Q: The target is a response regulatory domain-containing protein from Alphaproteobacteria.

Target sequence: MQIGVETSRAIENKRIFVVDDDEIIRAALQFMLHDENETHEVPGLQPAFAKAAESKPDLILLAASIVQGEGVSVLSQIRERIPGAKILVVADSVKDEIARQCLASGAHGVLAKPLTIESVREKVDVLLGRRVGFAIPLTVLKTP

Starting binder: PTWPELYRRIMRLIKARWEAIGAGFEEFMRDYDRVDRAFLEYMRTGDKREFLRLFYEFLRKHL

All structures and binding outcomes here are computed predictions, with no experimental measurement behind them.

The first mutant is R17M. Binder R17 forms a salt bridge with target D22 and rests against target I24. What does methionine do there?

A: Predicted affinity decreases, and the binder has no reliable placement on the target. Methionine keeps a long, greasy side chain but cannot pair with an acid, so the lost charge is the likely cause. The start remains the working design.

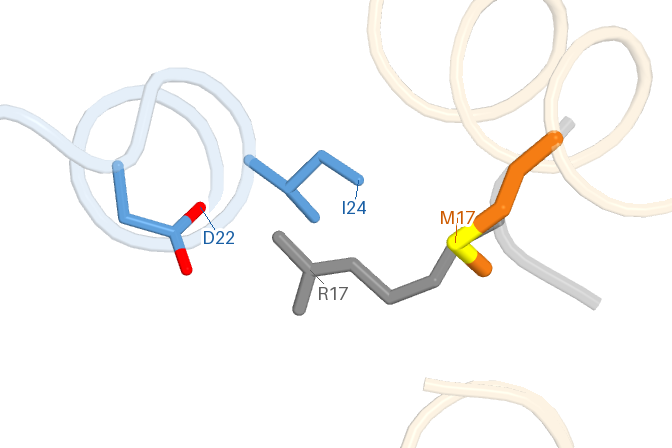
R17M beside target D22 and I24, with the old side chain gray, the new one orange and target residues blue. Only one of the repeated predictions is pictured each time, with dashes for its possible hydrogen bonds; the text counts only contacts that most of the models share.

Q: Binder F55 lies against target F31. What happens with F55D?

A: The modelled interface deteriorates, leaving the binding position uncertain. Aspartate probably pays a price for shedding water beside a nonpolar ring. F55 stays.

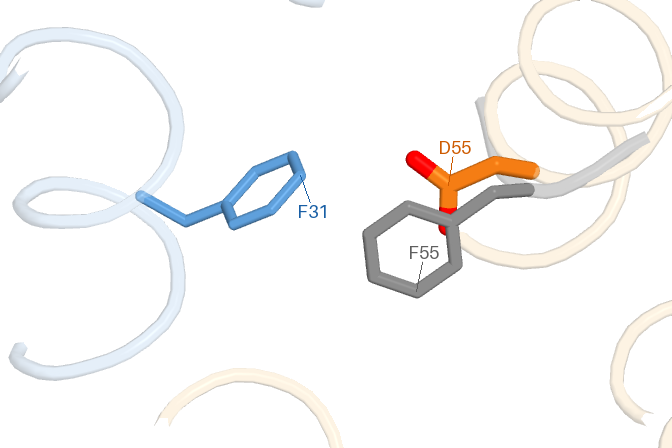
F55D laid onto the earlier design's pose, with target F31.

Q: I10F/R60A changes two residues. Binder I10 touches target A27, A28 and F31, and binder R60 touches target P114. How does the pair fare?

A: Predicted affinity increases, and this becomes the working design. The binder shifts: F10 meets target I24, A27 and A28, while A60 still reaches P114. Target H34 gains a hydrogen bond from the binder's P1 backbone and a contact with binder L6, which leaves target A27. The new seating may explain the gain, but neither edit can take the credit alone.

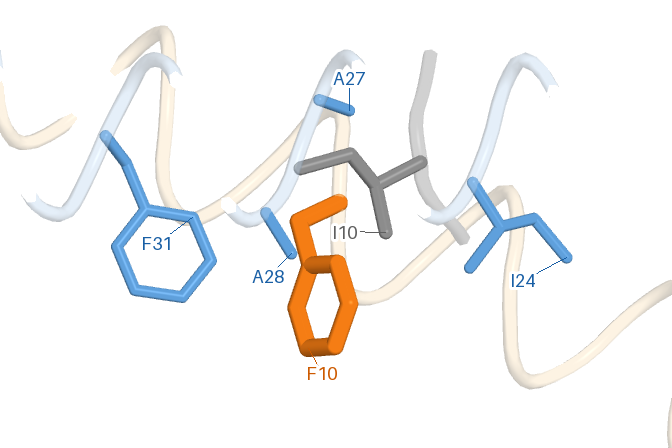
I10F with target I24, A27, A28 and F31.

Q: What about K48A? Binder K48 has no consistent contact with the target.

A: Predicted affinity is essentially unchanged. Alanine finds no steady partner either, so this position seems to contribute little. The edit is not kept.

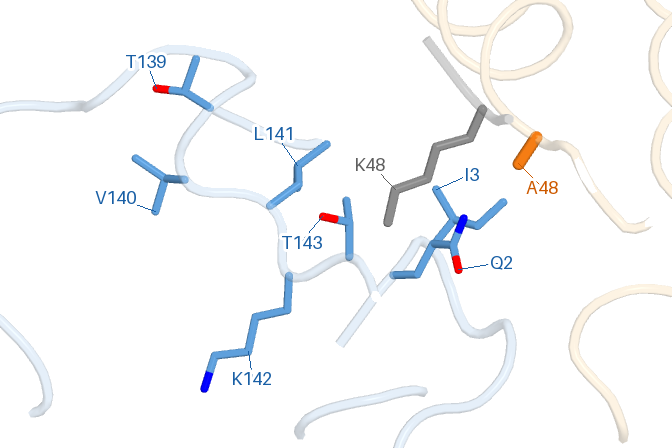
K48A with the target's Q2, I3 and T139 through T143.

Q: Binder I14 sits against target I24. What does I14A do?

A: It decreases predicted affinity, so I14 stays. Alanine only grazes I24, and the binder moves, losing the hydrogen bond to target H34 and bringing its R9 near the similarly charged target R26. A methyl group is probably too short to hold this nonpolar contact.

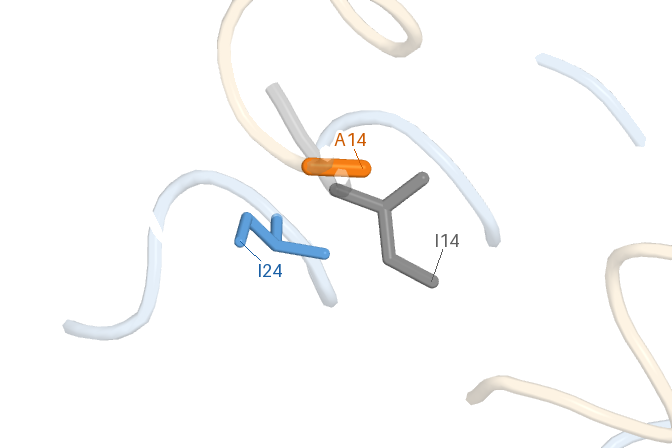
I14A beside target I24.

Q: And W3I, where the binder's tryptophan leans on target F31?

A: The modelled interface improves greatly, and W3I joins the working design. Isoleucine keeps the F31 contact, and a shift brings binder F51 and L52, on the third helix, against the same ring. The smaller side chain may let both helices close around F31. That apparently outweighs losing the hydrogen bond to target H34 and having binder R9 near target R26.

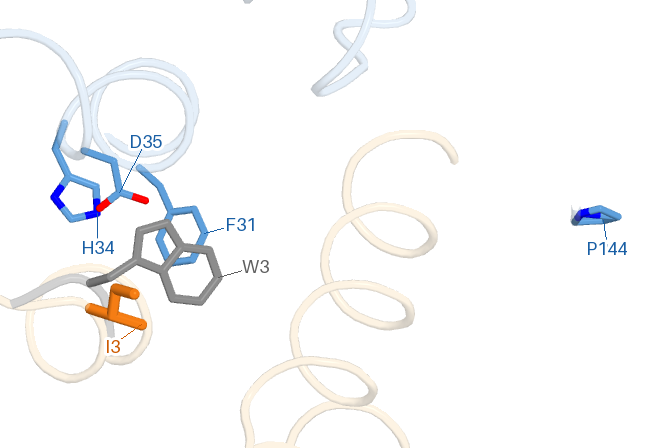
W3I with target F31, H34, D35 and P144.

Q: Binder R9 makes salt bridges to target E23 and E41, close to target R26. How does R9K compare?

A: Predicted affinity decreases. Lysine keeps only the bridge to E41. Arginine's broad, charged tip seems better able to span both acids, so R9 is retained.

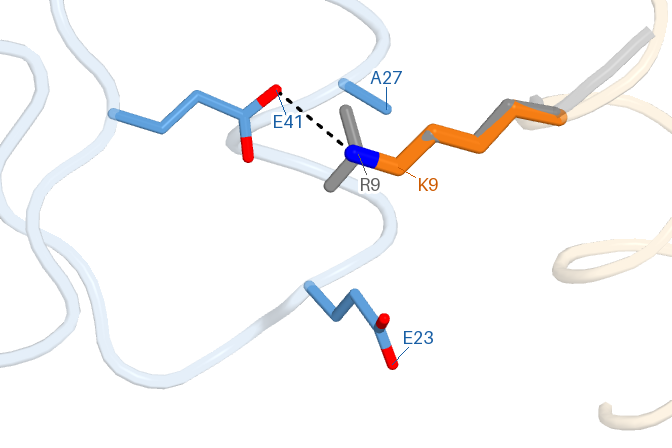
R9K with target E23, A27 and E41.

Q: Binder L6 touches target Q30, F31 and H34, while binder Y7 just brushes F31. What comes of L6K/Y7S?

A: The modelled interface deteriorates sharply, with no dependable binding arrangement, and both edits are dropped. Lysine brings charge to a largely nonpolar contact, and serine removes an aromatic ring and favors helices less. Either or both could be responsible.

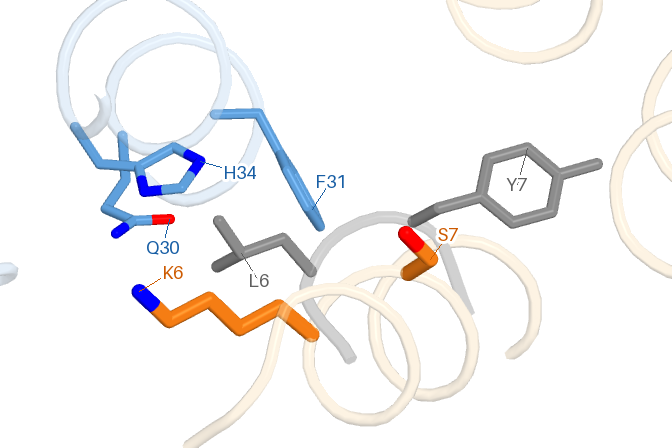
L6K/Y7S with target Q30, F31 and H34.

Q: In F10L/L59E, the old binder F10 covers target I24, A27 and A28, and L59 meets target M32. What is the result?

A: A large decrease in predicted affinity, so neither edit is kept. The binder cannot be placed with confidence. Glutamate beside the nonpolar M32 is a plausible cause, though its effect cannot be separated from that of the leucine.

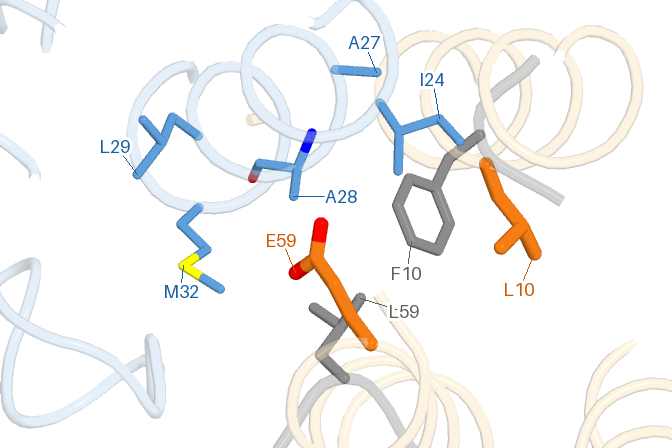
F10L/L59E superimposed on the earlier design's pose, with target I24, A27, A28, L29 and M32.

Q: What does Y7L do alone, given that binder Y7 only skims target F31?

A: Predicted affinity decreases steeply, and no clear binding position emerges. So faint a contact does not explain this. Tyrosine might support the binder's own fold, but that is conjecture. Y7 stays.

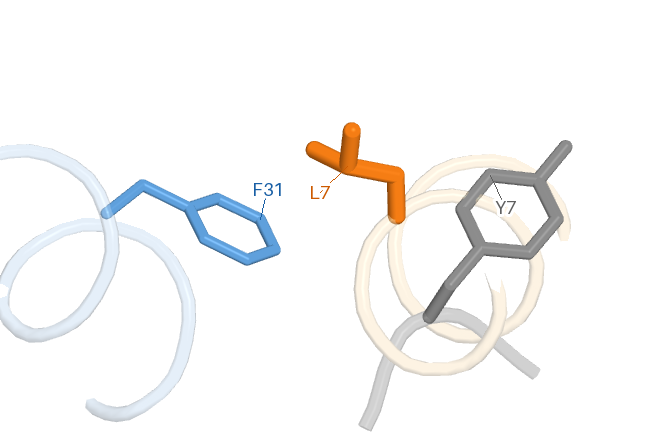
Y7L beside target F31.

Q: F55Y adds a hydroxyl to a binder ring that rests on target F31. How does that go?

A: The modelled interface deteriorates severely, and the binder's placement becomes unreliable. The hydroxyl may lack room or a hydrogen-bond partner. Together with F55D, this suggests a site intolerant of polar groups, and phenylalanine is retained.

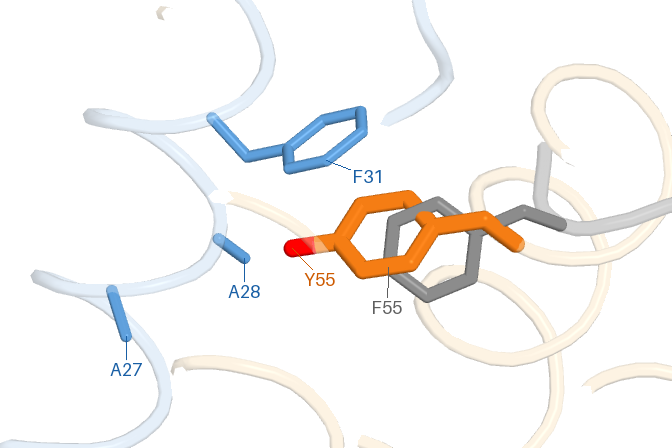
F55Y laid onto the earlier design's pose, with target A27, A28 and F31.

Q: Binder P1, at the tip of the chain, lightly touches target Q30 and H34. What about P1L?

A: Predicted affinity decreases, so proline stays. Leucine only grazes H34, and binder R9 loses its salt bridge to target E23. That indirect loss may account for the result, as the same bridge disappears in R9K.

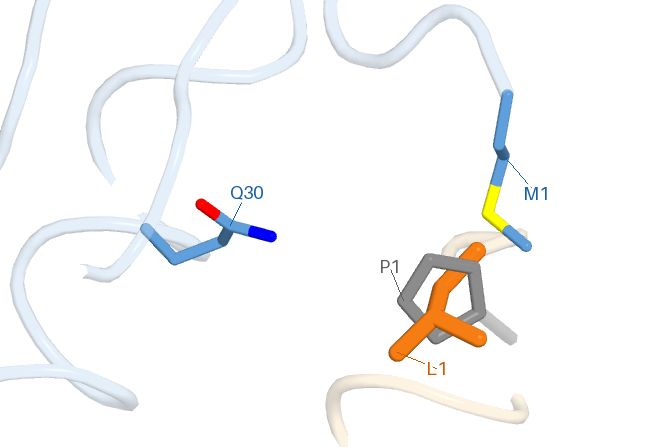
P1L with target M1 and Q30.

Q: L6M replaces the binder leucine lying against target Q30, F31 and H34. What follows?

A: The modelled interface improves, and the working design takes on M6. Methionine holds the same partners, and binder I3 now reaches target H34 too. A flexible, unbranched side chain probably follows this helix surface more closely while remaining nonpolar.

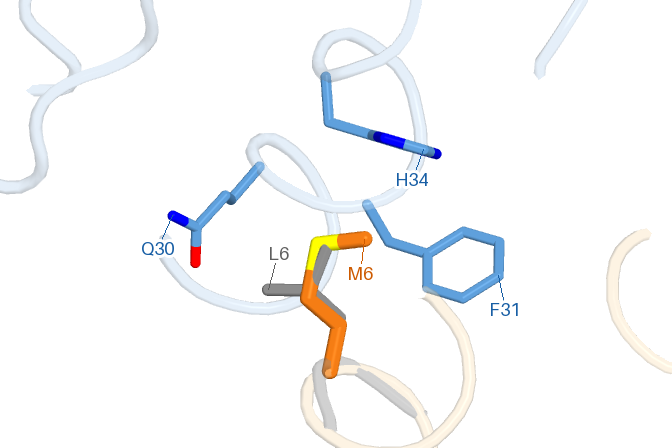
L6M with target Q30, F31 and H34.

Q: Binder L13 contacts target E23 and I24, and binder L63 contacts target I25, A28 and L115. How does L13H/L63R fare?

A: Predicted affinity decreases markedly, with no trustworthy arrangement of the complex. Both edits put polar side chains where leucines cover nonpolar surface. Arginine seems especially ill suited to the patch around target I25 and L115, but the two effects are not isolated. Both leucines stay.

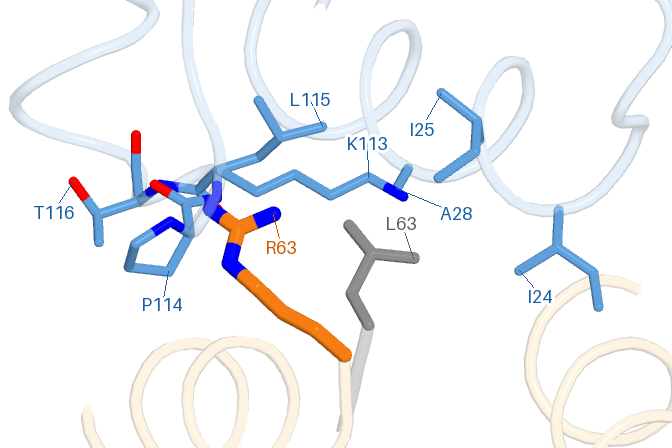
L63R overlaid on the earlier design's pose, with target I24, I25, A28 and K113 through T116.

Q: R9E reverses a charge. Binder R9 pairs with target E23 and E41, touches target A27 and lies near target R26. What happens?

A: The modelled interface deteriorates, and R9 remains. Glutamate makes no lasting contact, probably because the two acids repel it. As the binder shifts, its I3 leaves target F31 and H34, and its M6 leaves H34. Binder F10 gains F31, and binder Y56 gains target M32 and a hydrogen bond to the F31 backbone, apparently without making up the loss.

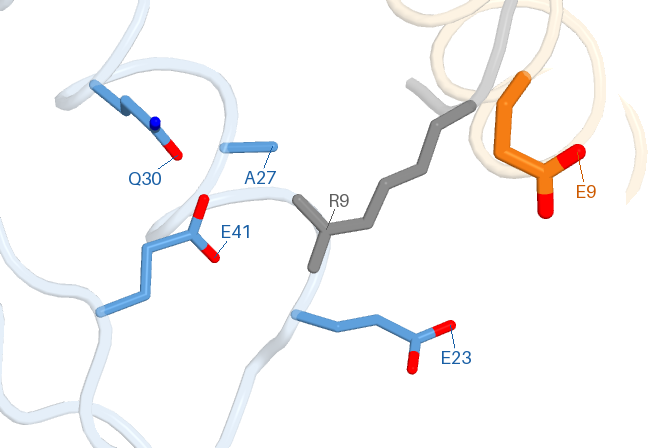
R9E with target E23, A27, Q30 and E41.

Q: In the working design, binder I14 now makes only glancing contact with target I24. What does I14M do?

A: Predicted affinity holds about level. Methionine sits more fully against I24, but the contact brings no evident benefit, perhaps because ordering a flexible side chain has a cost. I14 is kept.

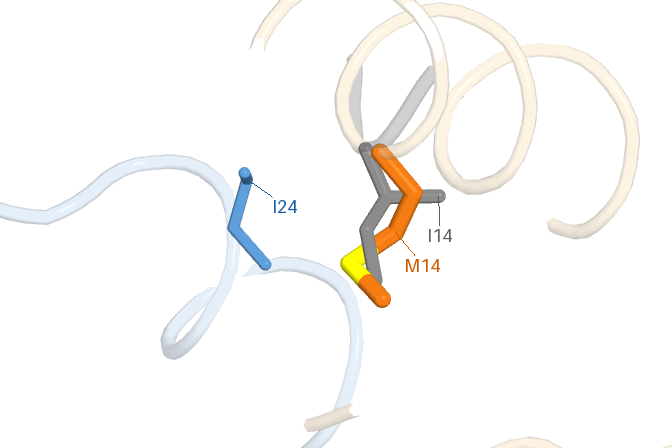
I14M beside target I24.

Q: F10I restores the starting residue where binder F10 touches target I24, A27 and A28. How does it compare?

A: Predicted affinity increases, and I10 returns to the working design. It contacts target A27 and F31. On the binder's third helix, Y56 gains target M32, L59 gains target A28 and A60 gains target T116, although binder I3, F51 and L63 lose target H34, F31 and A28, respectively. The smaller residue may give that helix room to settle. This hints that R60A drives the gain in I10F/R60A, though neighboring residues have changed since.

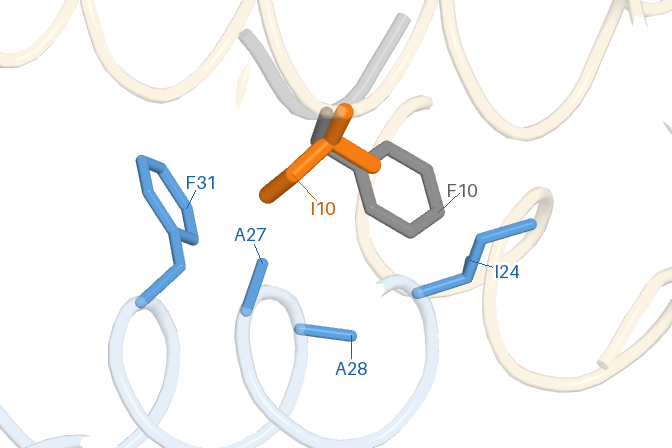
F10I with target I24, A27, A28 and F31.

Q: Binder A60 rests against target T116. What is the effect of A60Y?

A: The modelled interface deteriorates, so alanine stays. Tyrosine reaches target P114 as well as T116, and binder L63 regains target A28. However, binder Y56 and L59 both lose target M32, and L59 also loses A28. Bulk against this target loop probably props the third helix away from its other partners.

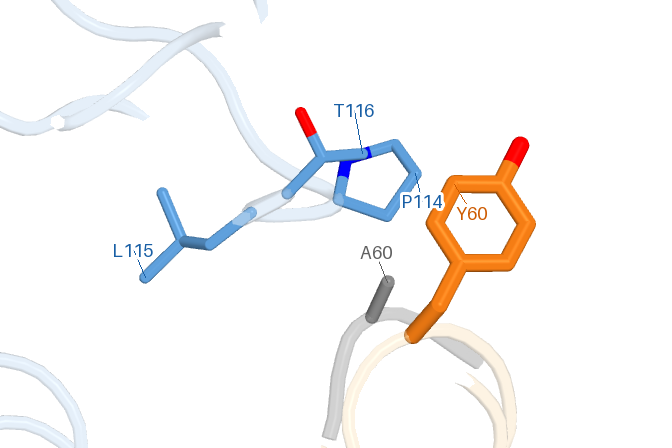
A60Y with target P114, L115 and T116.

Q: Which design ranks best overall?

A: The one carrying W3I/L6M/R60A relative to the start. Its predicted affinity is far higher, and its interface is modelled with confidence.

Its sequence: PTIPEMYRRIMRLIKARWEAIGAGFEEFMRDYDRVDRAFLEYMRTGDKREFLRLFYEFLAKHL

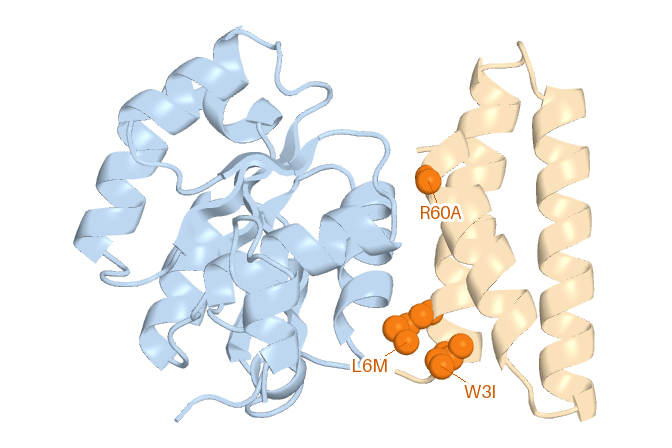
The whole final complex, with the target pale blue, the binder pale orange and side chains that differ from the start as orange spheres.

Q: What does this target want from a binder?

A: The predictions favor nonpolar cover for the target helix running from I24 to H34. Target F31 is central, surrounded by binder I3, M6, I10, L52, F55 and Y56. Fit matters more than size: in the best design, isoleucine is preferred to an aromatic ring at binder positions 3 and 10, methionine to leucine at 6, and alanine to tyrosine at 60. Binder L13, I14 and L63 cover target I24, while binder L59 covers target A28 and M32.

Beside that patch, the predictions favor arginines, with binder R9 bridging target E23 and E41 and binder R17 pairing with target D22. They also favor keeping binder P1 and Y7, despite their faint contacts. They disfavor polar groups at binder position 55, an acid at 9 and alanine at 14. Charges at 6, 59 and 63 also look unfavorable, though that evidence comes only from paired edits.